Fitting a nanobody to a phage tail assembly protein

A proline stands out among the helices of the phage tail assembly protein targeted here. Its rigid ring offers a small nonpolar face, and the starting nanobody gathers several residues of its CDR2 loop around it. Every structure and every effect on binding described here is computed, and none has been measured.

Target sequence: MVQVRVHETPSAVAESPVKSDQVRDASGRVITLRELDPVQESRLTVAVGPEMAINVMYMNMYAFPAAAVADIDGEEYPLPQNPKQIEGMLAILGKSGLKAISASLRARAKDEDDEATATAAKN

Starting nanobody: QVQLVESGGGLVQAGGSLRLSCAASGSSVSNFIVGWYRQAPGKERELVAAILIDGSTSYADSVKGRFTISRDNAKNTVYLQMNSLKPEDTAVYYCNFLDTSSPGGYYNAKEYWGKGTPVTVSS

Predicted complex (target, then binder):
């Protein structure tokens, strides 16, 4: 008899809560996200080069998600300094990691827009 | 409102030169990443040259050594100097200005496109 996965759905065995700067991907990894300041964003555009930096889809789908990774399950990662390091991080993340990060980054960008709008209206 | 006006296209014999201009109004060209794209009939639009805010440049392999992108802040204009033109350079050329300075950065990036200027290179 093939072993049935009796405990995959029993009781909602809760994963540990994640902090506000963390996401959990579908494979269960806890990814800690860094927030890039303007200097770090500038360094990223230089690292990818002008051809890629003008490509909004590449930047939003790949470069920024890769650059956002500070830590995965306790292992730290620096800001990527070239396209090879970006590809390396994308390989580590896979679809599950990338999906979780992209959703968080999209929400973060919306919050910045909402905050700027609220400030302008208040002035 | 950012507006872009392209000029400098036309008919030229193979081996000749043209200088395309993209004059901007409504904002300084120095605030944008700028690209020149081209689209030949039946083909996808392709990036030909790009210039970052810091002035660094890149070129498609097919035009390296023949084309030069440059920026003149005093005239608020970006140029594409095209030398040693070939029949395969025949296309409509477009300038593209990318603004990533809005809240949310690249997620909320704004692109501005010129209407295009046709270039025909006869053999």
């Amino acid at each position: 008899m093939v072993q049935v996965r009796v405990h995959e759905t029993p009781s909602a065995v809760a994963e540990s809560p994640v902090k506000s700067d963390q996401v959990r991907d579908a494979s269960g990894r806890v990814i800690t996200l860094r927030e890039l300041d303007p200097v770090q964003e500038s360094r990223l555009t230089v690292a990818v080069g002008p051809e890629m930096a003008i490509n909004v889809m590449y930047m939003n789908m790949y470069a920024f998600p890769a650059a956002a990774v500070a830590d995965i399950d306790g292992e730290e990662y620096p800001l990527p300094q070239n396209p090879k390091q970006i590809e390396g991080m994308l390989a580590i993340l896979g679809k599950s990691g990338l999906k979780a990060i992209s959703a968080s980054l999209r929400a973060r960008a919306k919050d910045e827009d909402d905050e700027a709008t609220a400030t302008a209206a208040k002035n | 409102q950012v507006q872009l006006v392209e000029s400098g296209g036309g008919l030229v014999q193979a081996g000749g030169s043209l200088r395309l201009s993209c004059a901007a109004s409504g904002s300084s060209v120095s605030n944008f990443i700028v690209g020149w794209y081209r689209q030949a009939p039946g083909k996808e639009r392709e990036l030909v040259a790009a210039i970052l805010i810091d002035g660094s440049t890149s070129y498609a392999d097919s035009v390296k050594g023949r084309f030069t992108i440059s920026r003149d802040n005093a005239k608020n204009t970006v140029y594409l100097q095209m030398n040693s033109l070939k029949p395969e350079d025949t296309a409509v050329y477009y300038c593209n200005f990318l603004d990533t300075s809005s809240p949310g950065g690249y997620y909320n990036a704004k692109e501005y496109w010129g209407k295009g200027t046709p270039v025909t290179v006869s053999s």

Residues are numbered sequentially along each chain. The proline is the target's Pro50, and beside it lies a mostly nonpolar stretch, including Ala53, Ile54 and Val56, that the binder's CDR1 and CDR3 cover. Each trial mutates the incumbent, the best design so far, and is judged against it.

The first trial is Ile33Thr/Pro103Gln/Tyr106Ile. The binder's Ile33 rests on the target's Ala53 and Ile54, and its Pro103 on Glu112 and Ala116. Its Tyr106 lies against the target's Thr45, Ala53, Val56, Met59 and Phe64, with hydrogen bonds to Ala53 and Asn60. The variant is predicted to be strongly affinity-lowering and is dropped. It has no reliable pose. Losing the aromatic ring is a plausible cause, but the other mutations could contribute.

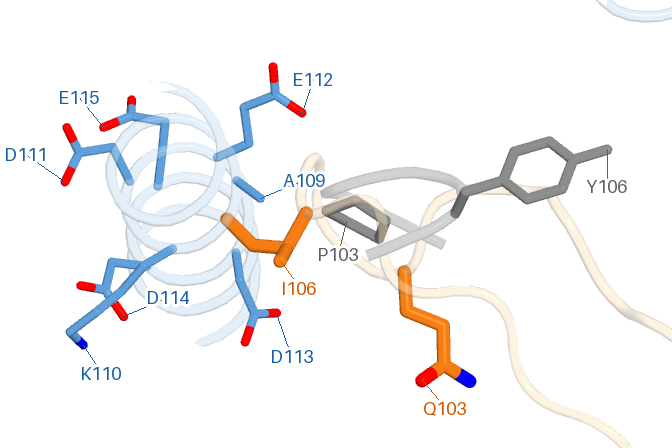
Tyr106Ile and Pro103Gln laid onto the earlier pose near target residues Ala109 to Glu115, with old side chains gray, new ones orange and the target blue. Only one of the repeated predictions is pictured each time, with dashes for its possible hydrogen bonds; the text goes by what most predictions agree on, which may be fewer bonds.

Next comes Leu52Tyr/Thr57Ile/Tyr107His. The binder's Leu52 meets the target's Pro50, which Thr57 only grazes, while Tyr107 leans on the target's Arg106 and Ala109 and bonds through its backbone to Asn60. Carrying these mutations, the binder is expected to attach far less firmly, so the incumbent stays. No dependable placement emerges. A tyrosine may crowd the proline, though this trial cannot single it out.

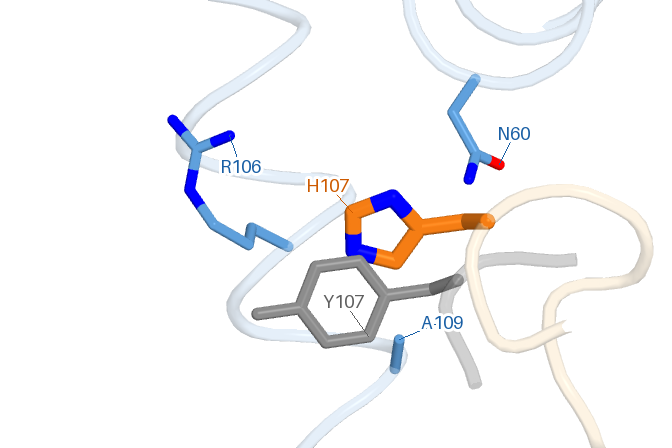
Tyr107His laid onto the earlier pose beside the target's Asn60, Arg106 and Ala109.

Leu98Ile/Gly104Arg/Tyr107Phe alters CDR3. Leu98 covers the target's Ile54 and Val56, the backbone of Gly104 hydrogen-bonds to the target's Glu112, and Tyr107 sits as before. The model says the combination greatly weakens the interface, and it is discarded. The pose is uncertain. Glycine permits backbone turns that arginine disfavors, so a distorted loop is one possibility.

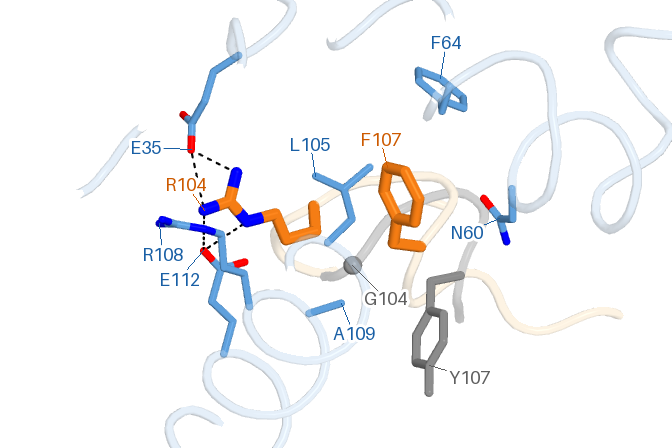
Tyr107Phe and Gly104Arg with the target's Asn60, Phe64, Leu105, Arg108, Ala109 and Glu112.

Leu98Arg changes only the binder's leucine over the target's Ile54 and Val56. Its computed effect is a large loss of affinity, and the leucine is retained. Although no trustworthy pose is available to inspect, the likely fault is a charged group placed against nonpolar side chains that cannot repay its loss of water.

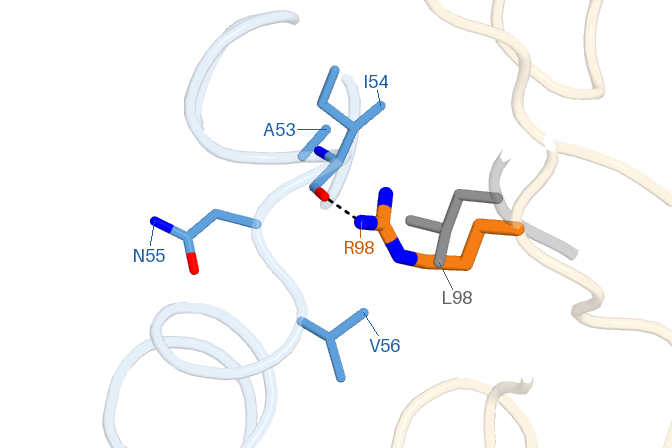
Leu98Arg beside the target's Ala53, Ile54, Asn55 and Val56.

Tyr106Phe removes the hydroxyl from the binder's ring that lies among the target's Thr45, Val56, Met59 and Phe64 and hydrogen-bonds to the backbone of Ala53. With it, the binder is predicted to hold much less firmly, and the incumbent stands. The model cannot place the variant with confidence, which suggests that the hydroxyl helps fix the loop in position.

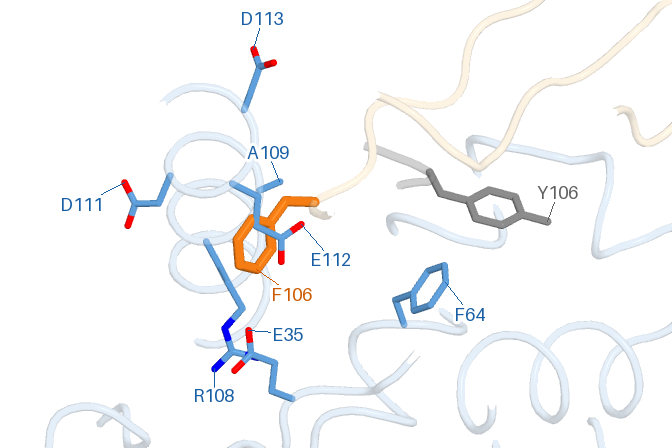
Tyr106Phe laid onto the earlier pose near the target's Phe64, Arg108, Ala109 and Glu112.

In Ala50Leu/Ser58Trp/Leu98Val, the binder's Ala50 and Ser58 both start against the target's Pro50, Ser58 also bonding to the backbone of Glu51, and Leu98 starts on Ile54 and Val56. The modelled interface is much weaker, and the set is rejected. Again there is no settled pose. Added bulk around the proline and shorter reach at binder position 98 are both possible causes.

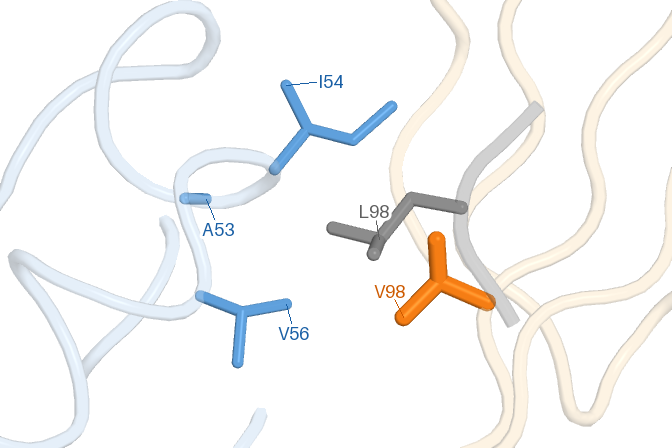
Leu98Val with the target's Ala53, Ile54 and Val56.

Asp54Glu lengthens a CDR2 side chain that hardly reaches the target's Val46. The variant is predicted to be affinity-enhancing and becomes the incumbent. The binder's Glu54 now lies against Val46. Since the charge is unchanged, the gain probably comes from the extra methylene, which can reach the valine while leaving the carboxylate in water.

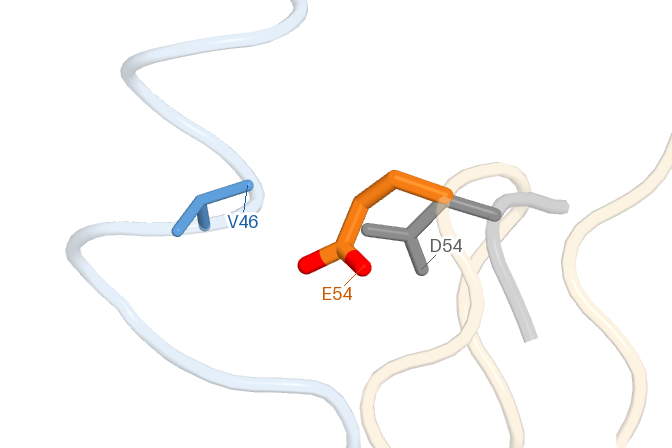
Asp54Glu next to the target's Val46.

Tyr107Phe is now tried alone. In this incumbent, the binder's Tyr107 contacts the target's Asn60, Leu105 and Ala109 and hydrogen-bonds to the Asn60 backbone. Carrying the mutation, the binder is expected to attach about as firmly as before, and it is not adopted. The phenylalanine gives up the hydrogen bond, keeps the packing and adds the target's Arg106. Either the hydroxyl contributes little or the new contact offsets its loss.

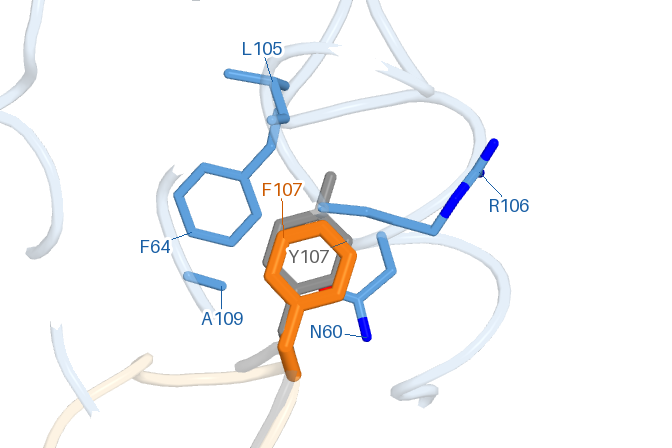
Tyr107Phe among the target's Asn60, Phe64, Leu105, Arg106 and Ala109.

Leu52Phe/Leu98Ile/Glu111Gln follows. The binder's Leu52 now spans the target's Thr45, Val46 and Pro50, Leu98 remains on Ile54 and Val56, and Glu111 only brushes Val56. The model says the interface is greatly weakened, so none of these is kept. No convincing pose results. An aromatic ring at binder position 52 and isoleucine at 98 have each appeared in an earlier losing set, but neither has been isolated.

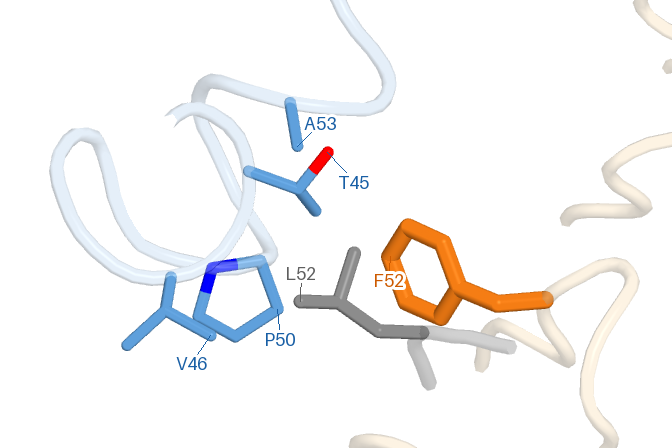
Leu52Phe facing the target's Thr45, Val46, Pro50 and Ala53.

Leu52Ile moves the branch point of that same binder side chain over the target's Thr45, Val46 and Pro50. It is computed to raise affinity and joins Glu54 in a new incumbent. The isoleucine touches the same residues, so the contacts do not explain the gain. A closer fit, or the preference of β-branched residues for extended backbone, might.

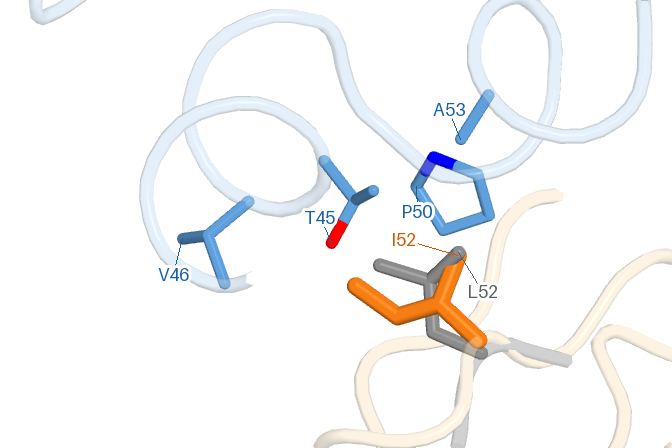
Leu52Ile facing the target's Thr45, Val46, Pro50 and Ala53.

Ile52Val/Ser56Glu/Tyr107Glu shortens that isoleucine and introduces acidic groups. Beforehand, the binder's Ser56 skims the target's Pro50, and Tyr107, in this incumbent, rests just on the target's Ala109. The binder is predicted to attach far less firmly, and the incumbent is unchanged. Its Val52 keeps Pro50 but lets go of Thr45 and Val46, Glu56 scarcely reaches the target, and Glu107 offers only a backbone hydrogen bond to Asn60. The binder's Glu54 gains a bond to the target's Ser42, while Gly104 loses its bond to Glu112. Reduced nonpolar packing probably matters, as may added negative charge against an acidic target.

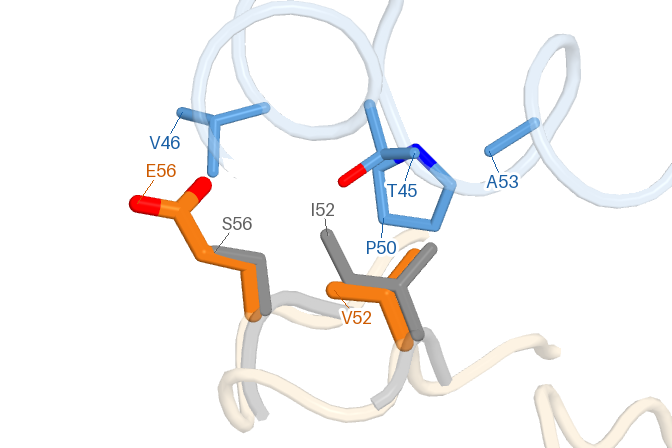
Ile52Val and Ser56Glu with the target's Thr45, Val46, Pro50 and Ala53.

Ser58Ala/Pro103Leu/Tyr107Leu replaces the binder's serine that meets the target's Pro50 and bonds to Glu51, its proline on the target's Ala116, and its tyrosine on the target's Ala109. The modelled interface is weaker, and the variant is set aside. Ala58 keeps Pro50 without the hydrogen bond, and Leu103 makes only glancing contact with Glu112 and Ala116. Leu107 settles on the target's Asn60, Leu105 and Ala109, with a backbone bond to Asn60, and further packing appears on Ile54 and Thr45. These gains seem not to cover the losses, which may include the stiffness proline lends the loop.

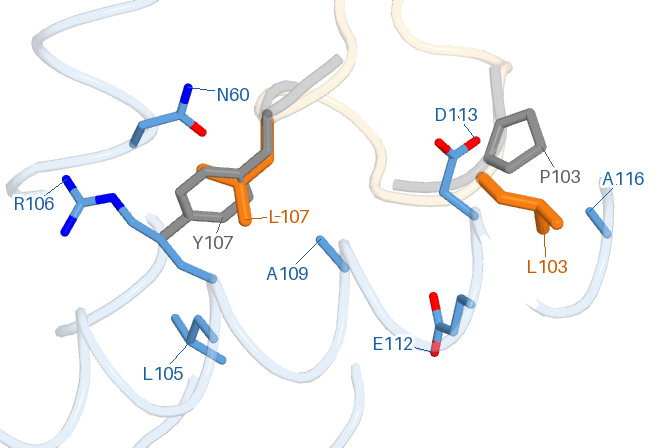
Tyr107Leu and Pro103Leu near the target's Asn60, Leu105, Ala109, Glu112 and Ala116.

Tyr106Met puts a flexible chain in place of the binder's ring, which in this incumbent contacts the target's Val56, Met59 and Phe64 and has hydrogen bonds to Ala53 and Asn60. The variant is predicted to be affinity-lowering and is not kept. The pose shifts, and the methionine ends up against the target's Glu112. The binder picks up other contacts on Thr45 and Ile54, but its Ile52 leaves Thr45, Ser58 loses the bond to Glu51, and Pro103 leaves Ala116. The tyrosine appears to set the register of the whole interface.

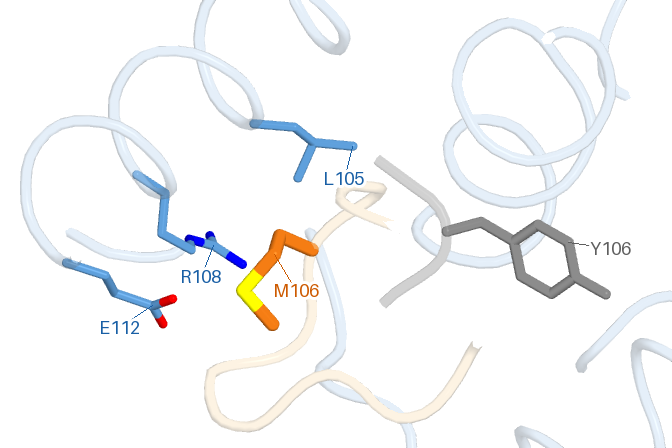
Tyr106Met near the target's Leu105, Arg108 and Glu112, with the old binder laid onto the new pose.

Tyr106Leu offers a branched aliphatic group at the same site by the target's Val56, Met59 and Phe64. Carrying it, the binder is expected to attach less firmly, and the tyrosine stays. The pose moves, with the same gains and losses elsewhere as for methionine, and the leucine lands on the target's Arg108, Ala109 and Glu112. Nonpolar character alone seems insufficient to hold the tyrosine's place.

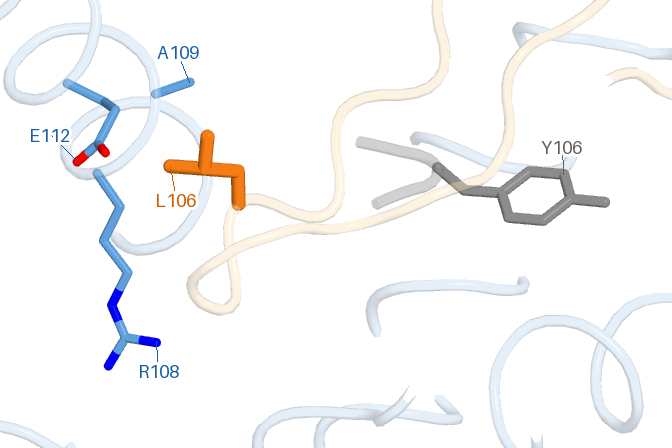
Tyr106Leu near the target's Arg108, Ala109 and Glu112, with the old binder laid onto the new pose.

Tyr106Phe returns on the present incumbent, whose tyrosine still bonds to the backbone of the target's Ala53. The model says it weakens the interface, less severely than it did on the starting design, and it is passed over. The phenyl ring stays on the target's Met59 and Phe64, adds Thr45 and keeps the backbone bond to Asn60, but loses Val56 and the Ala53 bond. A new bond from the binder's Asn108 to the backbone of the target's Ala109 apparently does not compensate. Taken together, these substitutions suggest that the ring seats the residue and the hydroxyl secures it.

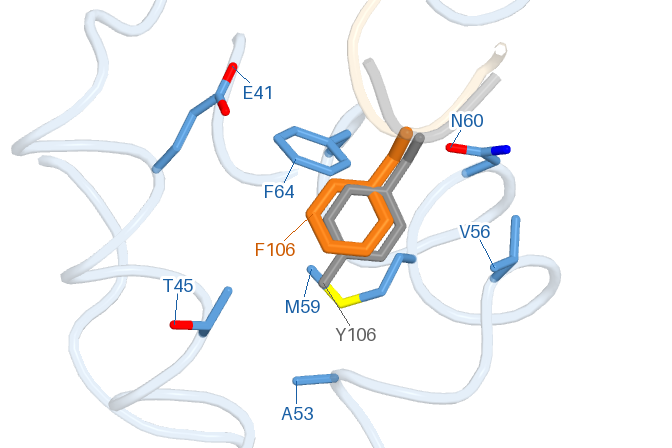
Tyr106Phe among the target's Thr45, Ala53, Val56, Met59, Asn60 and Phe64.

Ser56Thr/Tyr59Ser/Tyr107Phe combines changes in CDR2 and CDR3. The binder's Ser56 grazes the target's Pro50, Tyr59 has no lasting contact, and Tyr107 rests on the target's Ala109. The variant is predicted to enhance affinity and becomes the incumbent. Thr56 now presses on Pro50, Ser59 remains clear of the target, and Phe107 spreads over the target's Asn60, Leu105, Arg106 and Ala109, although Ser58 loses its bond to Glu51. Broader packing is the likely reason, but no mutation can take the credit, and Tyr107Phe alone made little difference on an earlier incumbent.

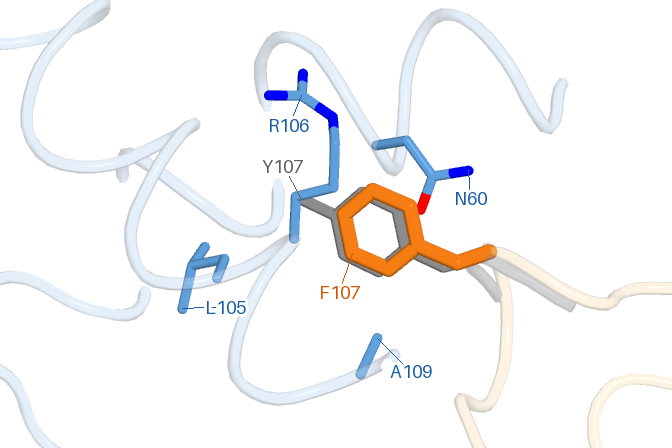
Tyr107Phe against the target's Asn60, Leu105, Arg106 and Ala109.

This design is the best overall, carrying Leu52Ile/Asp54Glu/Ser56Thr/Tyr59Ser/Tyr107Phe. It is predicted to bind far better than the start, with a confidently modelled interface.

Final nanobody: QVQLVESGGGLVQAGGSLRLSCAASGSSVSNFIVGWYRQAPGKERELVAAIIIEGTTSSADSVKGRFTISRDNAKNTVYLQMNSLKPEDTAVYYCNFLDTSSPGGYFNAKEYWGKGTPVTVSS

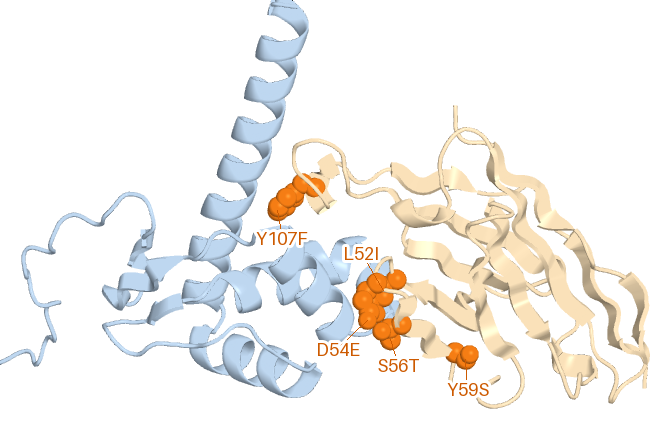
The whole final complex, with the target pale blue, the binder pale orange and the side chains that differ from the start as orange spheres.

Against this target, the predictions favor tyrosine at binder position 106, its ring on the target's Val56, Met59 and Phe64 and its hydroxyl toward the Ala53 backbone. They favor keeping the binder's Leu98 and Ile33 over the nonpolar stretch around the target's Ile54. Near the target's Val46 and Pro50 they reward modest refinements: isoleucine at binder position 52, glutamate at 54 and, less certainly, threonine at 56. Binder position 107 accepts an aromatic ring with or without a hydroxyl.

The predictions most clearly disfavor replacing the binder's Tyr106 or putting arginine at position 98. With the weaker evidence of combined mutations, they also discourage bulky side chains around the target's proline, new acidic groups at binder positions 56 and 107, and changes to the binder's Pro103 and Gly104.